# Mutating a nanobody against a bacterial ribosomal protein acetyltransferase

The target is bacterial [ribosomal protein bS18]-alanine N-acetyltransferase.

Target sequence: MTEHDLLEVVEIEEESGLSRWGWAAYYAELQGNNRDLMLVARAPESKAPRVSHKLASYIVARVGANELHINNVAVRERYRRQGIGLTLLGRILEVGRRRGVNAAFLELRAGNAAALSLYEKCGFRVTARRQNYYSEPTEDALVMTIQLGRNA

Starting nanobody, numbered sequentially along the chain: QVQLQESGGGLVQPGGSLRLSCAASGRSISTYNVSWFRQAPGKEREFVATAFRPGGVTFYADSVQGRFTVSRDNAKNTVYLQMNSLKPEDTAVYYCAISEAHSNPLDPDYWGQGTQVTVSS

The two are predicted to dock like this:
Amino acid sequence: MTEHDLLEVVEIEEESGLSRWGWAAYYAELQGNNRDLMLVARAPESKAPRVSHKLASYIVARVGANELHINNVAVRERYRRQGIGLTLLGRILEVGRRRGVNAAFLELRAGNAAALSLYEKCGFRVTARRQNYYSEPTEDALVMTIQLGRNA
Amino acid sequence: QVQLQESGGGLVQPGGSLRLSCAASGRSISTYNVSWFRQAPGKEREFVATAFRPGGVTFYADSVQGRFTVSRDNAKNTVYLQMNSLKPEDTAVYYCAISEAHSNPLDPDYWGQGTQVTVSS
């Protein structure tokens, strides 16, 4: 991911109803030590409209306290079911392992069956439910985790 | 059964370019995600790039983004890795690998034998 991707990343964030980081937070993260945790898959030029479709998908994560928090992952609807989300998630988990991270976790809307299925394929398990965690609309979150340690 | 054969490796100066080819036989690559990996001596094998099926979507490791281009020619049953602005750090054995769309592309189902790329100052 580069600074030139960020307008489209924010667009995908908004279209997907994800937790808002916004442009400034993504830009600040790119300047820090987490650039290797900010990944994009790129759409083909011949298929993407000029105005909005350089990116097919993105993922961002942060490391803190030996844990990897997957903050946002999205695949544009037209590119789903091609293994893109699984690849970006798998790559983020591998980067986390190389950084010495012992576990990864994320939150998702409880009604997001597609995201739940994707995370389960990566080896995540539901470990908690947070009542009324999301707003607009109000919805519970599922907390999912995976162990990344050598003996996990 | 599928067999993958890489070619196009060699010795190149820093800043130079190489094009690797991965020819498949036994199965059509049109139904697979095709990835490139590399392994330098004494290091773990690392991900380089993926060309997703049915084609067009690509994903790159940060270390090669903007310098390497993965492409596929389904009619020739071949995947290419165009490597530009090569650095000594790109020295490795390069492997192509394929995975089904429901498989983890980072744990591929089939591997090639590898081709050596050496970037020497």

Every structure and binding outcome described here is a computed prediction, and none has been measured.

## Trial 1: V57Y

The starting nanobody is the first template, the design against which a trial is compared. Its CDR2 residue Val57 rests against the target's Ala56, Tyr79 and Ile84. Replacing it with tyrosine is predicted to destabilize the complex severely, so the template stays.

The variant has no reliably placed complex from which to read contacts. A likely explanation is that this hydrophobic site fits a compact valine but lacks room for a phenol ring.

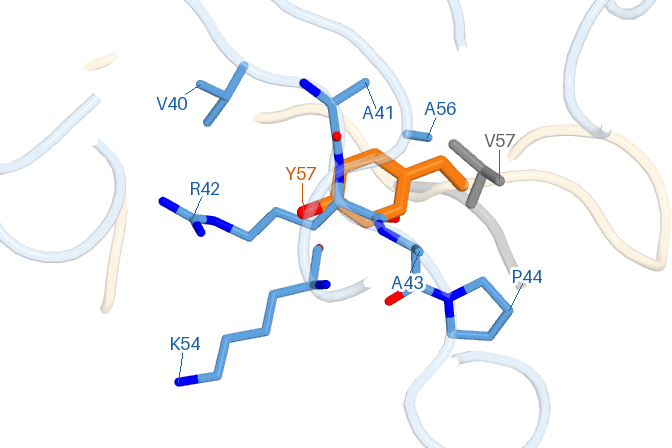
V57Y overlaid on the template's pose near target residues Val40 to Pro44, Lys54 and Ala56, with the old side chain gray, the new one orange and the target blue. Dashes in these pictures mark polar contacts in a single prediction; the discussion ignores those that don't recur across predictions.

## Trial 2: F52D

Phe52, also in the binder's CDR2, lies against the target's Gly83, Ile84 and Thr87. Aspartate here is computed to be highly unfavorable and is dropped.

No dependable binding mode emerges. The mutation removes a broad nonpolar surface and probably forces a carboxylate to shed water with no positive partner to compensate.

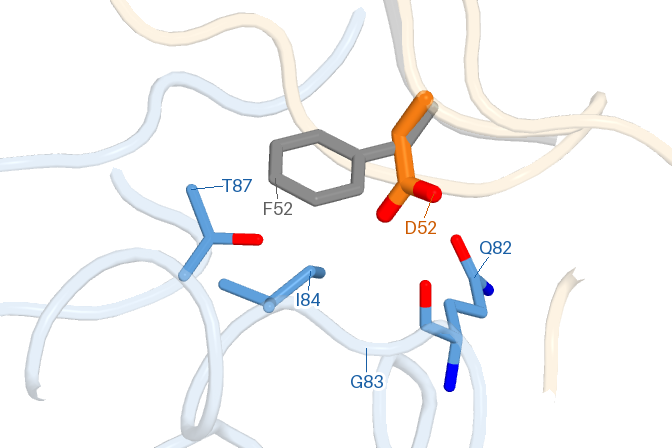
F52D overlaid on the template's pose, with target Gln82, Gly83, Ile84 and Thr87.

## Trial 3: A101P and H102Q

In CDR3, Ala101 grazes the target's Gln82 and Gly83, and His102 only brushes its Leu86. Changing them to proline and glutamine is predicted to be harmless but no help, and the template is retained.

Pro101 meets target Gln82 and makes a backbone-to-backbone hydrogen bond with Gly83, while Gln102 hydrogen-bonds to the backbone of target Arg81. These contacts may merely replace interactions with water, which would explain the lack of gain.

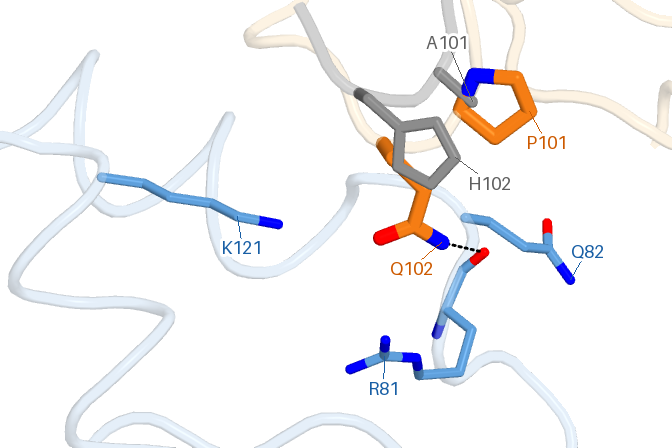
A101P and H102Q beside target Arg81, Gln82 and Lys121.

## Trial 4: T58N and P105G

The backbone of CDR2's Thr58 hydrogen-bonds to that of target Arg42, and CDR3's Pro105 lightly touches target Gly83 and Thr87. Asparagine at 58 with glycine at 105 gives a large predicted loss, and neither is kept.

The model cannot place this variant with confidence. Asparagine favors an extended backbone less than threonine does, and glycine is much more flexible than proline. Either could loosen a binding loop, but the pair cannot be separated here.

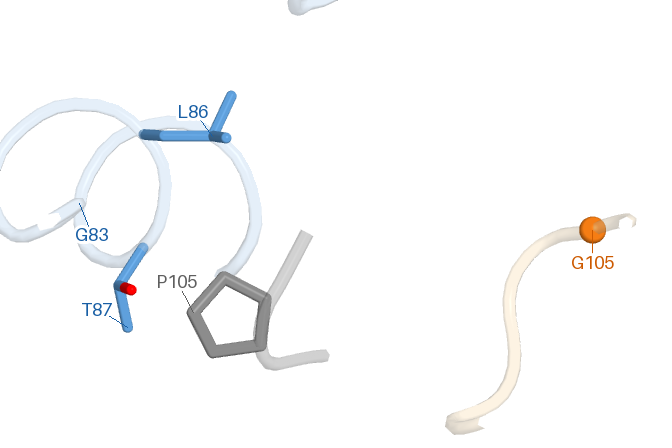
P105G overlaid on the template's pose, near target Gly83, Leu86 and Thr87.

## Trial 5: G55E

Gly55 in CDR2 has no consistent contact with the target. With glutamate in its place, the nanobody is predicted to bind better, and this variant becomes the template.

Glu55 only skims target Pro44. Nearby, binder Pro54 gains contact with target Tyr79, while binder Val57 loses contact with target Ala56. The loop may have settled differently, but the contacts do not clearly explain the gain.

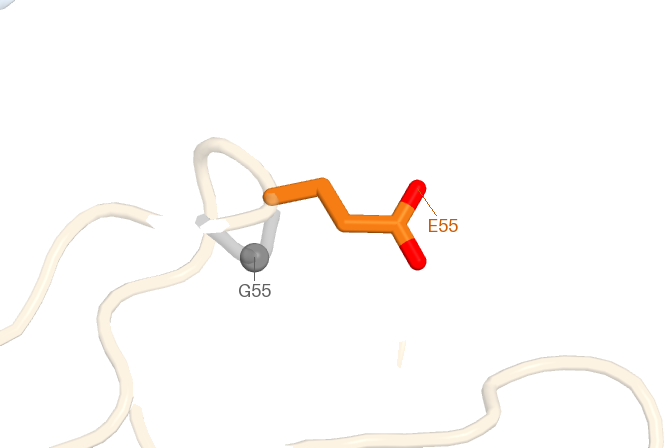
G55E, with no target residue close enough to be drawn.

## Trial 6: F52Y and G56D

In this template, binder Phe52 covers target Ile84 and Thr87, and binder Gly56 sits at the fringe of target Arg42, Ala43 and Pro44. Introducing tyrosine and aspartate, respectively, is predicted to be very harmful. The G55E template stands.

The variant's placement is uncertain. Tyrosine's hydroxyl may be awkward to bury, or position 56 may need glycine's small size and backbone freedom. Either mutation could be responsible.

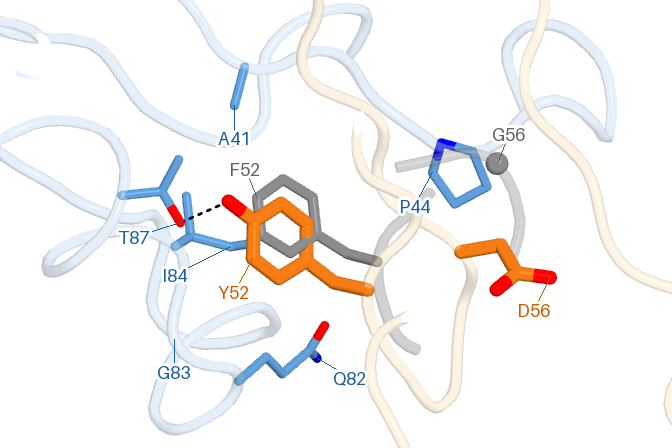
F52Y and G56D with target Ala41, Pro44, Gln82, Gly83, Ile84 and Thr87.

## Trial 7: F52N and S103L

Binder Phe52, over target Ile84 and Thr87, now becomes asparagine. Ser103 in CDR3, which just reaches target Gly83 and Leu86, becomes leucine. The pair is computed to be strongly unfavorable and is discarded.

No trustworthy pose is found. Asparagine is neutral, so this result and F52D together suggest that losing the ring matters even without adding charge, although Leu103 may share the blame.

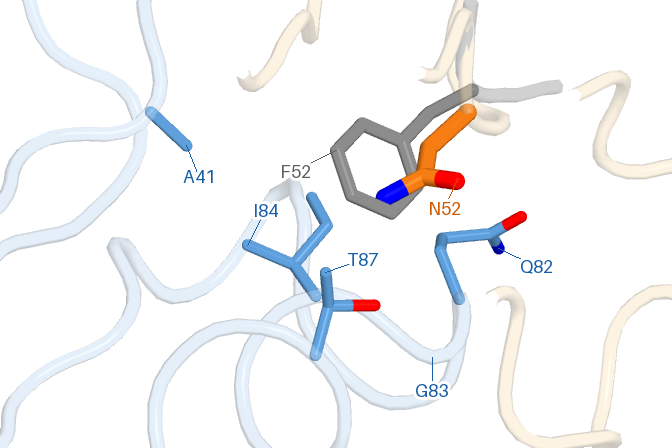
F52N overlaid on the template's pose, among target Ala41, Gln82, Gly83, Ile84 and Thr87.

## Trial 8: H102F

Binder His102 leans on target Arg81 in the current template. Phenylalanine here leaves predicted binding essentially unchanged, so histidine stays.

The new ring lies against the same arginine. Since glutamine was also tolerated, alongside A101P, position 102 appears to be an undemanding spot at the edge of the interface.

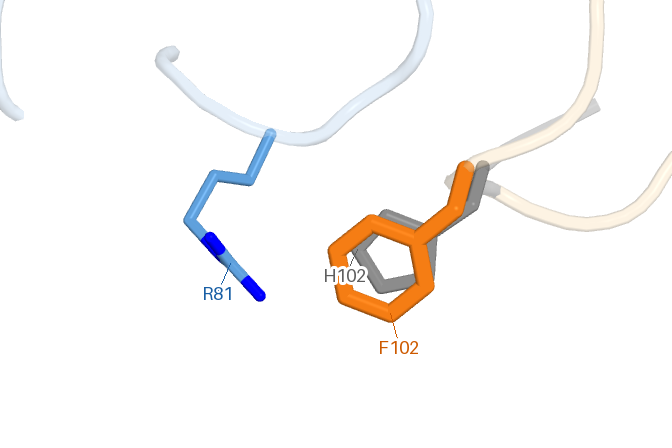
H102F next to target Arg81.

## Trial 9: P54T and F59D

Two CDR2 residues change, to threonine and aspartate respectively. Pro54 contacts the target's Tyr79 and Gln82, while Phe59 nestles among its Leu39, Val40, Ala41, Thr87, Leu88 and Arg91. The variant is predicted to bind far worse and is set aside.

Thr54 retains only Tyr79. Asp59 forms a salt bridge with Arg91 but gives up the rest of the pocket, and binder Leu106 loses its contact with that arginine. Binder Arg53 picks up target Gln82, and binder Pro105 reaches target Leu86 and Cys122. These additions probably cannot repay the lost hydrophobic burial, though P54T may also contribute.

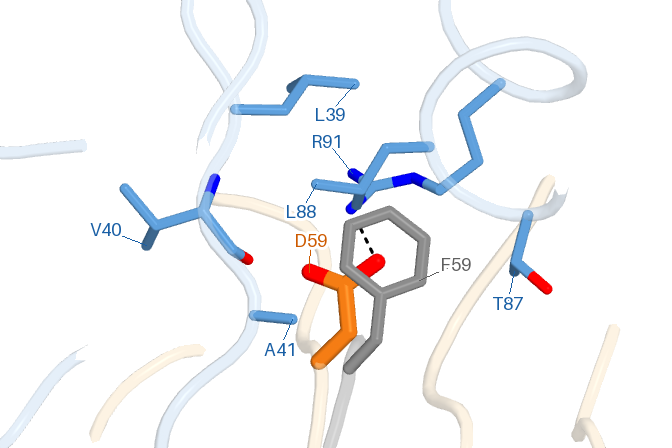
F59D among target Leu39, Val40, Ala41, Thr87, Leu88 and Arg91.

## Trial 10: V57D and S103T

Binder Val57, here touching target Tyr79, becomes aspartate, and binder Ser103, at the margin of target Gly83 and Leu86, becomes threonine. The result is a large predicted loss, leaving the template as it was.

The model finds no convincing arrangement. Charge at a nonpolar site is the likelier cause, although S103T is not tested alone. Together with V57Y, this suggests that position 57 needs to be both compact and hydrophobic.

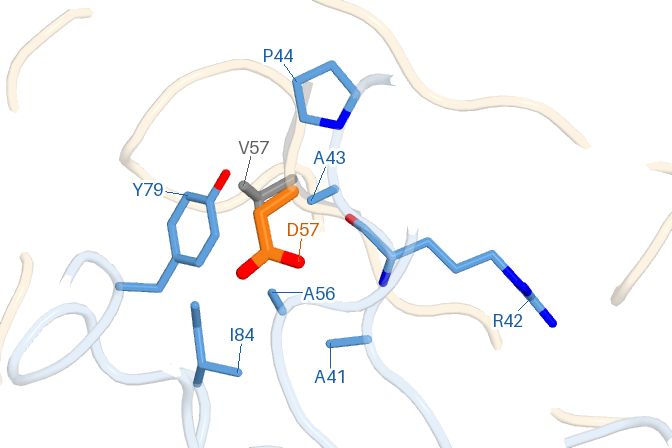
V57D overlaid on the template's pose, near target Ala41 to Pro44, Ala56, Tyr79 and Ile84.

## Trial 11: E55D and N104Y

Binder Glu55 has only a glancing contact with target Pro44, as does CDR3's Asn104 with target Leu86 and Thr87. Shortening the first to aspartate and enlarging the second to tyrosine is predicted to destabilize the complex. Neither mutation is adopted.

Asp55 meets target Tyr79 and hydrogen-bonds to Gln82, while Tyr104 lies on target Leu86 and Gly90. Binder Val57 regains target Ala56 and binder Pro105 gains Leu86, but binder Pro54 loses Tyr79. The contacts do not account for the loss, and show that a fuller interface need not be a better one.

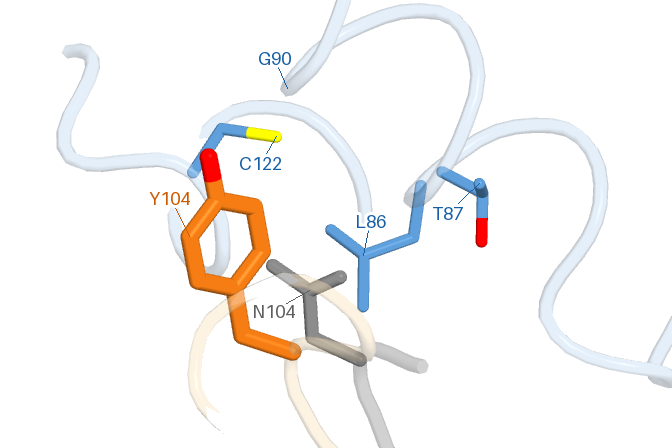
N104Y with target Leu86, Thr87, Gly90 and Cys122.

## Trial 12: P54Y and A101K

Binder Pro54 sits against target Tyr79 and Gln82, and in this template binder Ala101 shares a backbone hydrogen bond with target Gly83. Tyrosine at 54 with lysine at 101 is computed to be favorable, and both join G55E in the new template.

Tyr54 rests on target Gln82 and hydrogen-bonds to it through its own backbone, whereas Lys101 makes no lasting contact. Binder Phe52 also gains Gln82, and binder Arg53 now hydrogen-bonds to the backbones of target Arg81 and Gln82. Unlike proline, tyrosine has a backbone NH to donate, which may help CDR2 engage this target loop. A contribution from Lys101 cannot be excluded.

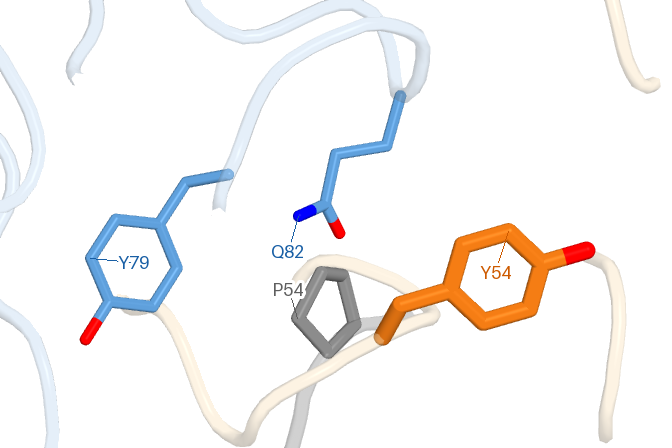
P54Y beside target Tyr79 and Gln82.

## Trial 13: F59L and L106N

Binder Phe59 fills the pocket running from target Leu39, Val40 and Ala41 to Thr87, Leu88 and Arg91. Next to it, CDR3's Leu106 covers target Thr87, Gly90 and Arg91. Mutating them to leucine and asparagine, respectively, is predicted to be severely harmful, and the template is unchanged.

Leu59 reaches only Leu88. Asn106 touches Gly90 and hydrogen-bonds to its backbone and to Arg91. The binder seems to shift: its Phe47, Asp62 and Gln65 find target Arg91, Arg35 and Arg42, respectively, while its Phe52 loses Gln82 and Gly83 and its Asn104 loses Leu86. An underfilled pocket would fit both this result and the F59D trial, though L106N also removes nonpolar surface.

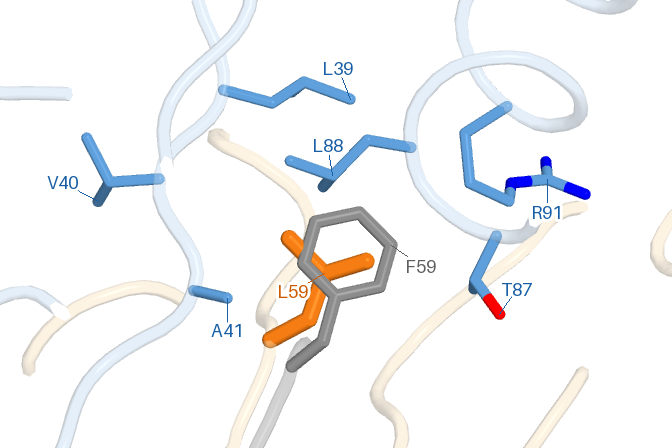
F59L among target Leu39, Val40, Ala41, Thr87, Leu88 and Arg91.

## Trial 14: F52D and R53K

Binder Phe52 now spans target Gln82, Gly83, Ile84 and Thr87. Its neighbor Arg53 lies along Gln82 and hydrogen-bonds to the backbones of target Arg81 and Gln82. With aspartate at 52 and lysine at 53, the nanobody is predicted to bind much worse, and the pair is rejected.

No reliable complex is obtained. F52D alone had a similar effect in the starting design, so this trial says little about whether lysine can replace arginine.

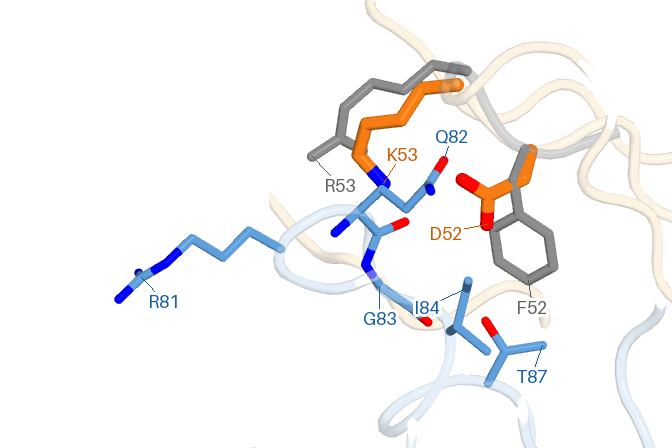
F52D and R53K overlaid on the template's pose, with target Arg81 to Ile84 and Thr87.

## Trial 15: N33S

Asn33 in the binder's CDR1 hydrogen-bonds to the backbone of target Gln82. Serine here brings a large predicted loss, so asparagine remains.

Ser33 hardly reaches Gln82. Binder Phe52 also loses its contact with that residue, and binder Arg53 loses its hydrogen bond to the Gln82 backbone. Serine is polar but probably too short to make the bond that steadies this group of contacts.

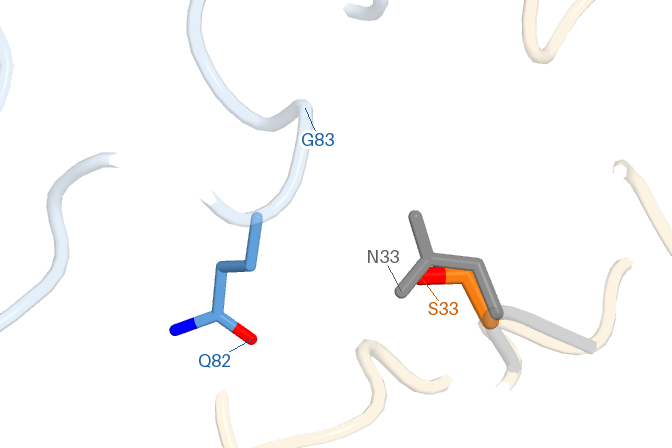
N33S near target Gln82 and Gly83.

## Trial 16: E55G and N104S

In the current template, binder Glu55 forms a salt bridge with target Arg78 and lies against Tyr79, while binder Asn104 touches target Leu86. Restoring glycine at 55 and placing serine at 104 is predicted to stabilize the complex, and both are carried forward.

Gly55 only brushes target Pro44 and Tyr79, and Ser104 keeps Leu86. The binder's framework residue Phe47 gains contact with target Arg91. Binder Arg53 now hydrogen-bonds to Gln82 through its own backbone, replacing its bond to the Gln82 backbone. Glutamate was helpful beside Pro54, but glycine's flexibility may suit a loop carrying Tyr54. Alternatively, Ser104 may supply the gain.

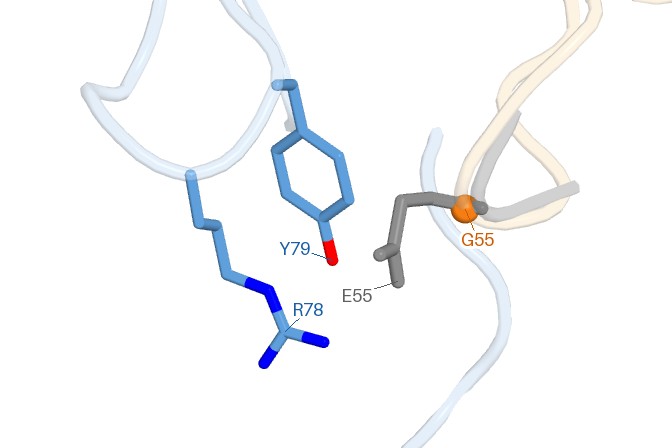
E55G beside target Arg78 and Tyr79.

## The resulting design

The best design is the variant from trial 16, which differs from the start by P54Y, A101K and N104S. It is predicted to bind far better than the starting nanobody, with a confidently modelled interface.

Its sequence: QVQLQESGGGLVQPGGSLRLSCAASGRSISTYNVSWFRQAPGKEREFVATAFRYGGVTFYADSVQGRFTVSRDNAKNTVYLQMNSLKPEDTAVYYCAISEKHSSPLDPDYWGQGTQVTVSS

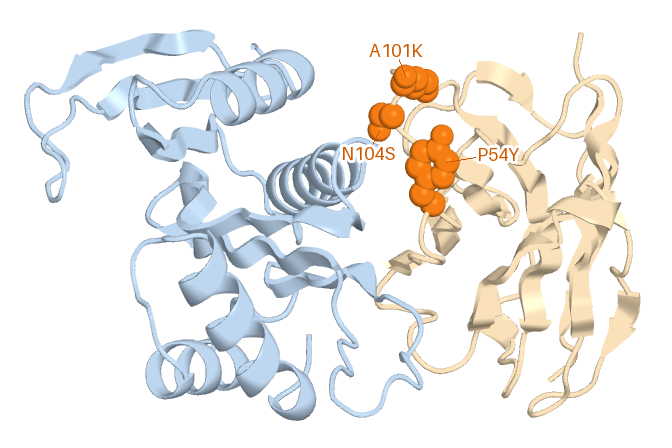
The whole final complex, with the target pale blue, the binder pale orange and the side chains that differ from the start as orange spheres.

## What this target wants from a binder

The predictions favor a hydrophobic core supplied mainly by CDR2: phenylalanine at 52 over target Gly83, Ile84 and Thr87, compact valine at 57 against target Ala56, Tyr79 and Ile84, and phenylalanine at 59 between the target's Leu39 to Ala41 strand and the helix bearing Leu88. Binder Leu106 and Phe47 extend this surface around target Arg91. The evidence is most direct at 52 and 57, where single mutations were tested.

They also favor hydrogen bonds around target Arg81 and Gln82, made by binder Asn33, Arg53 and Tyr54, and a backbone pairing between binder Thr58 and target Arg42. Position 33 appears to need asparagine's reach. At the rim, positions 101 and 102 are tolerant, the best design has a small serine at 104, and the preference at 55 may depend on its neighbors.

The predictions argue against charged or small polar residues in the core, extra bulk at 57, and shorter side chains at 33 or 59. In these models, a new salt bridge or hydrogen bond does not make up for a vacated hydrophobic pocket.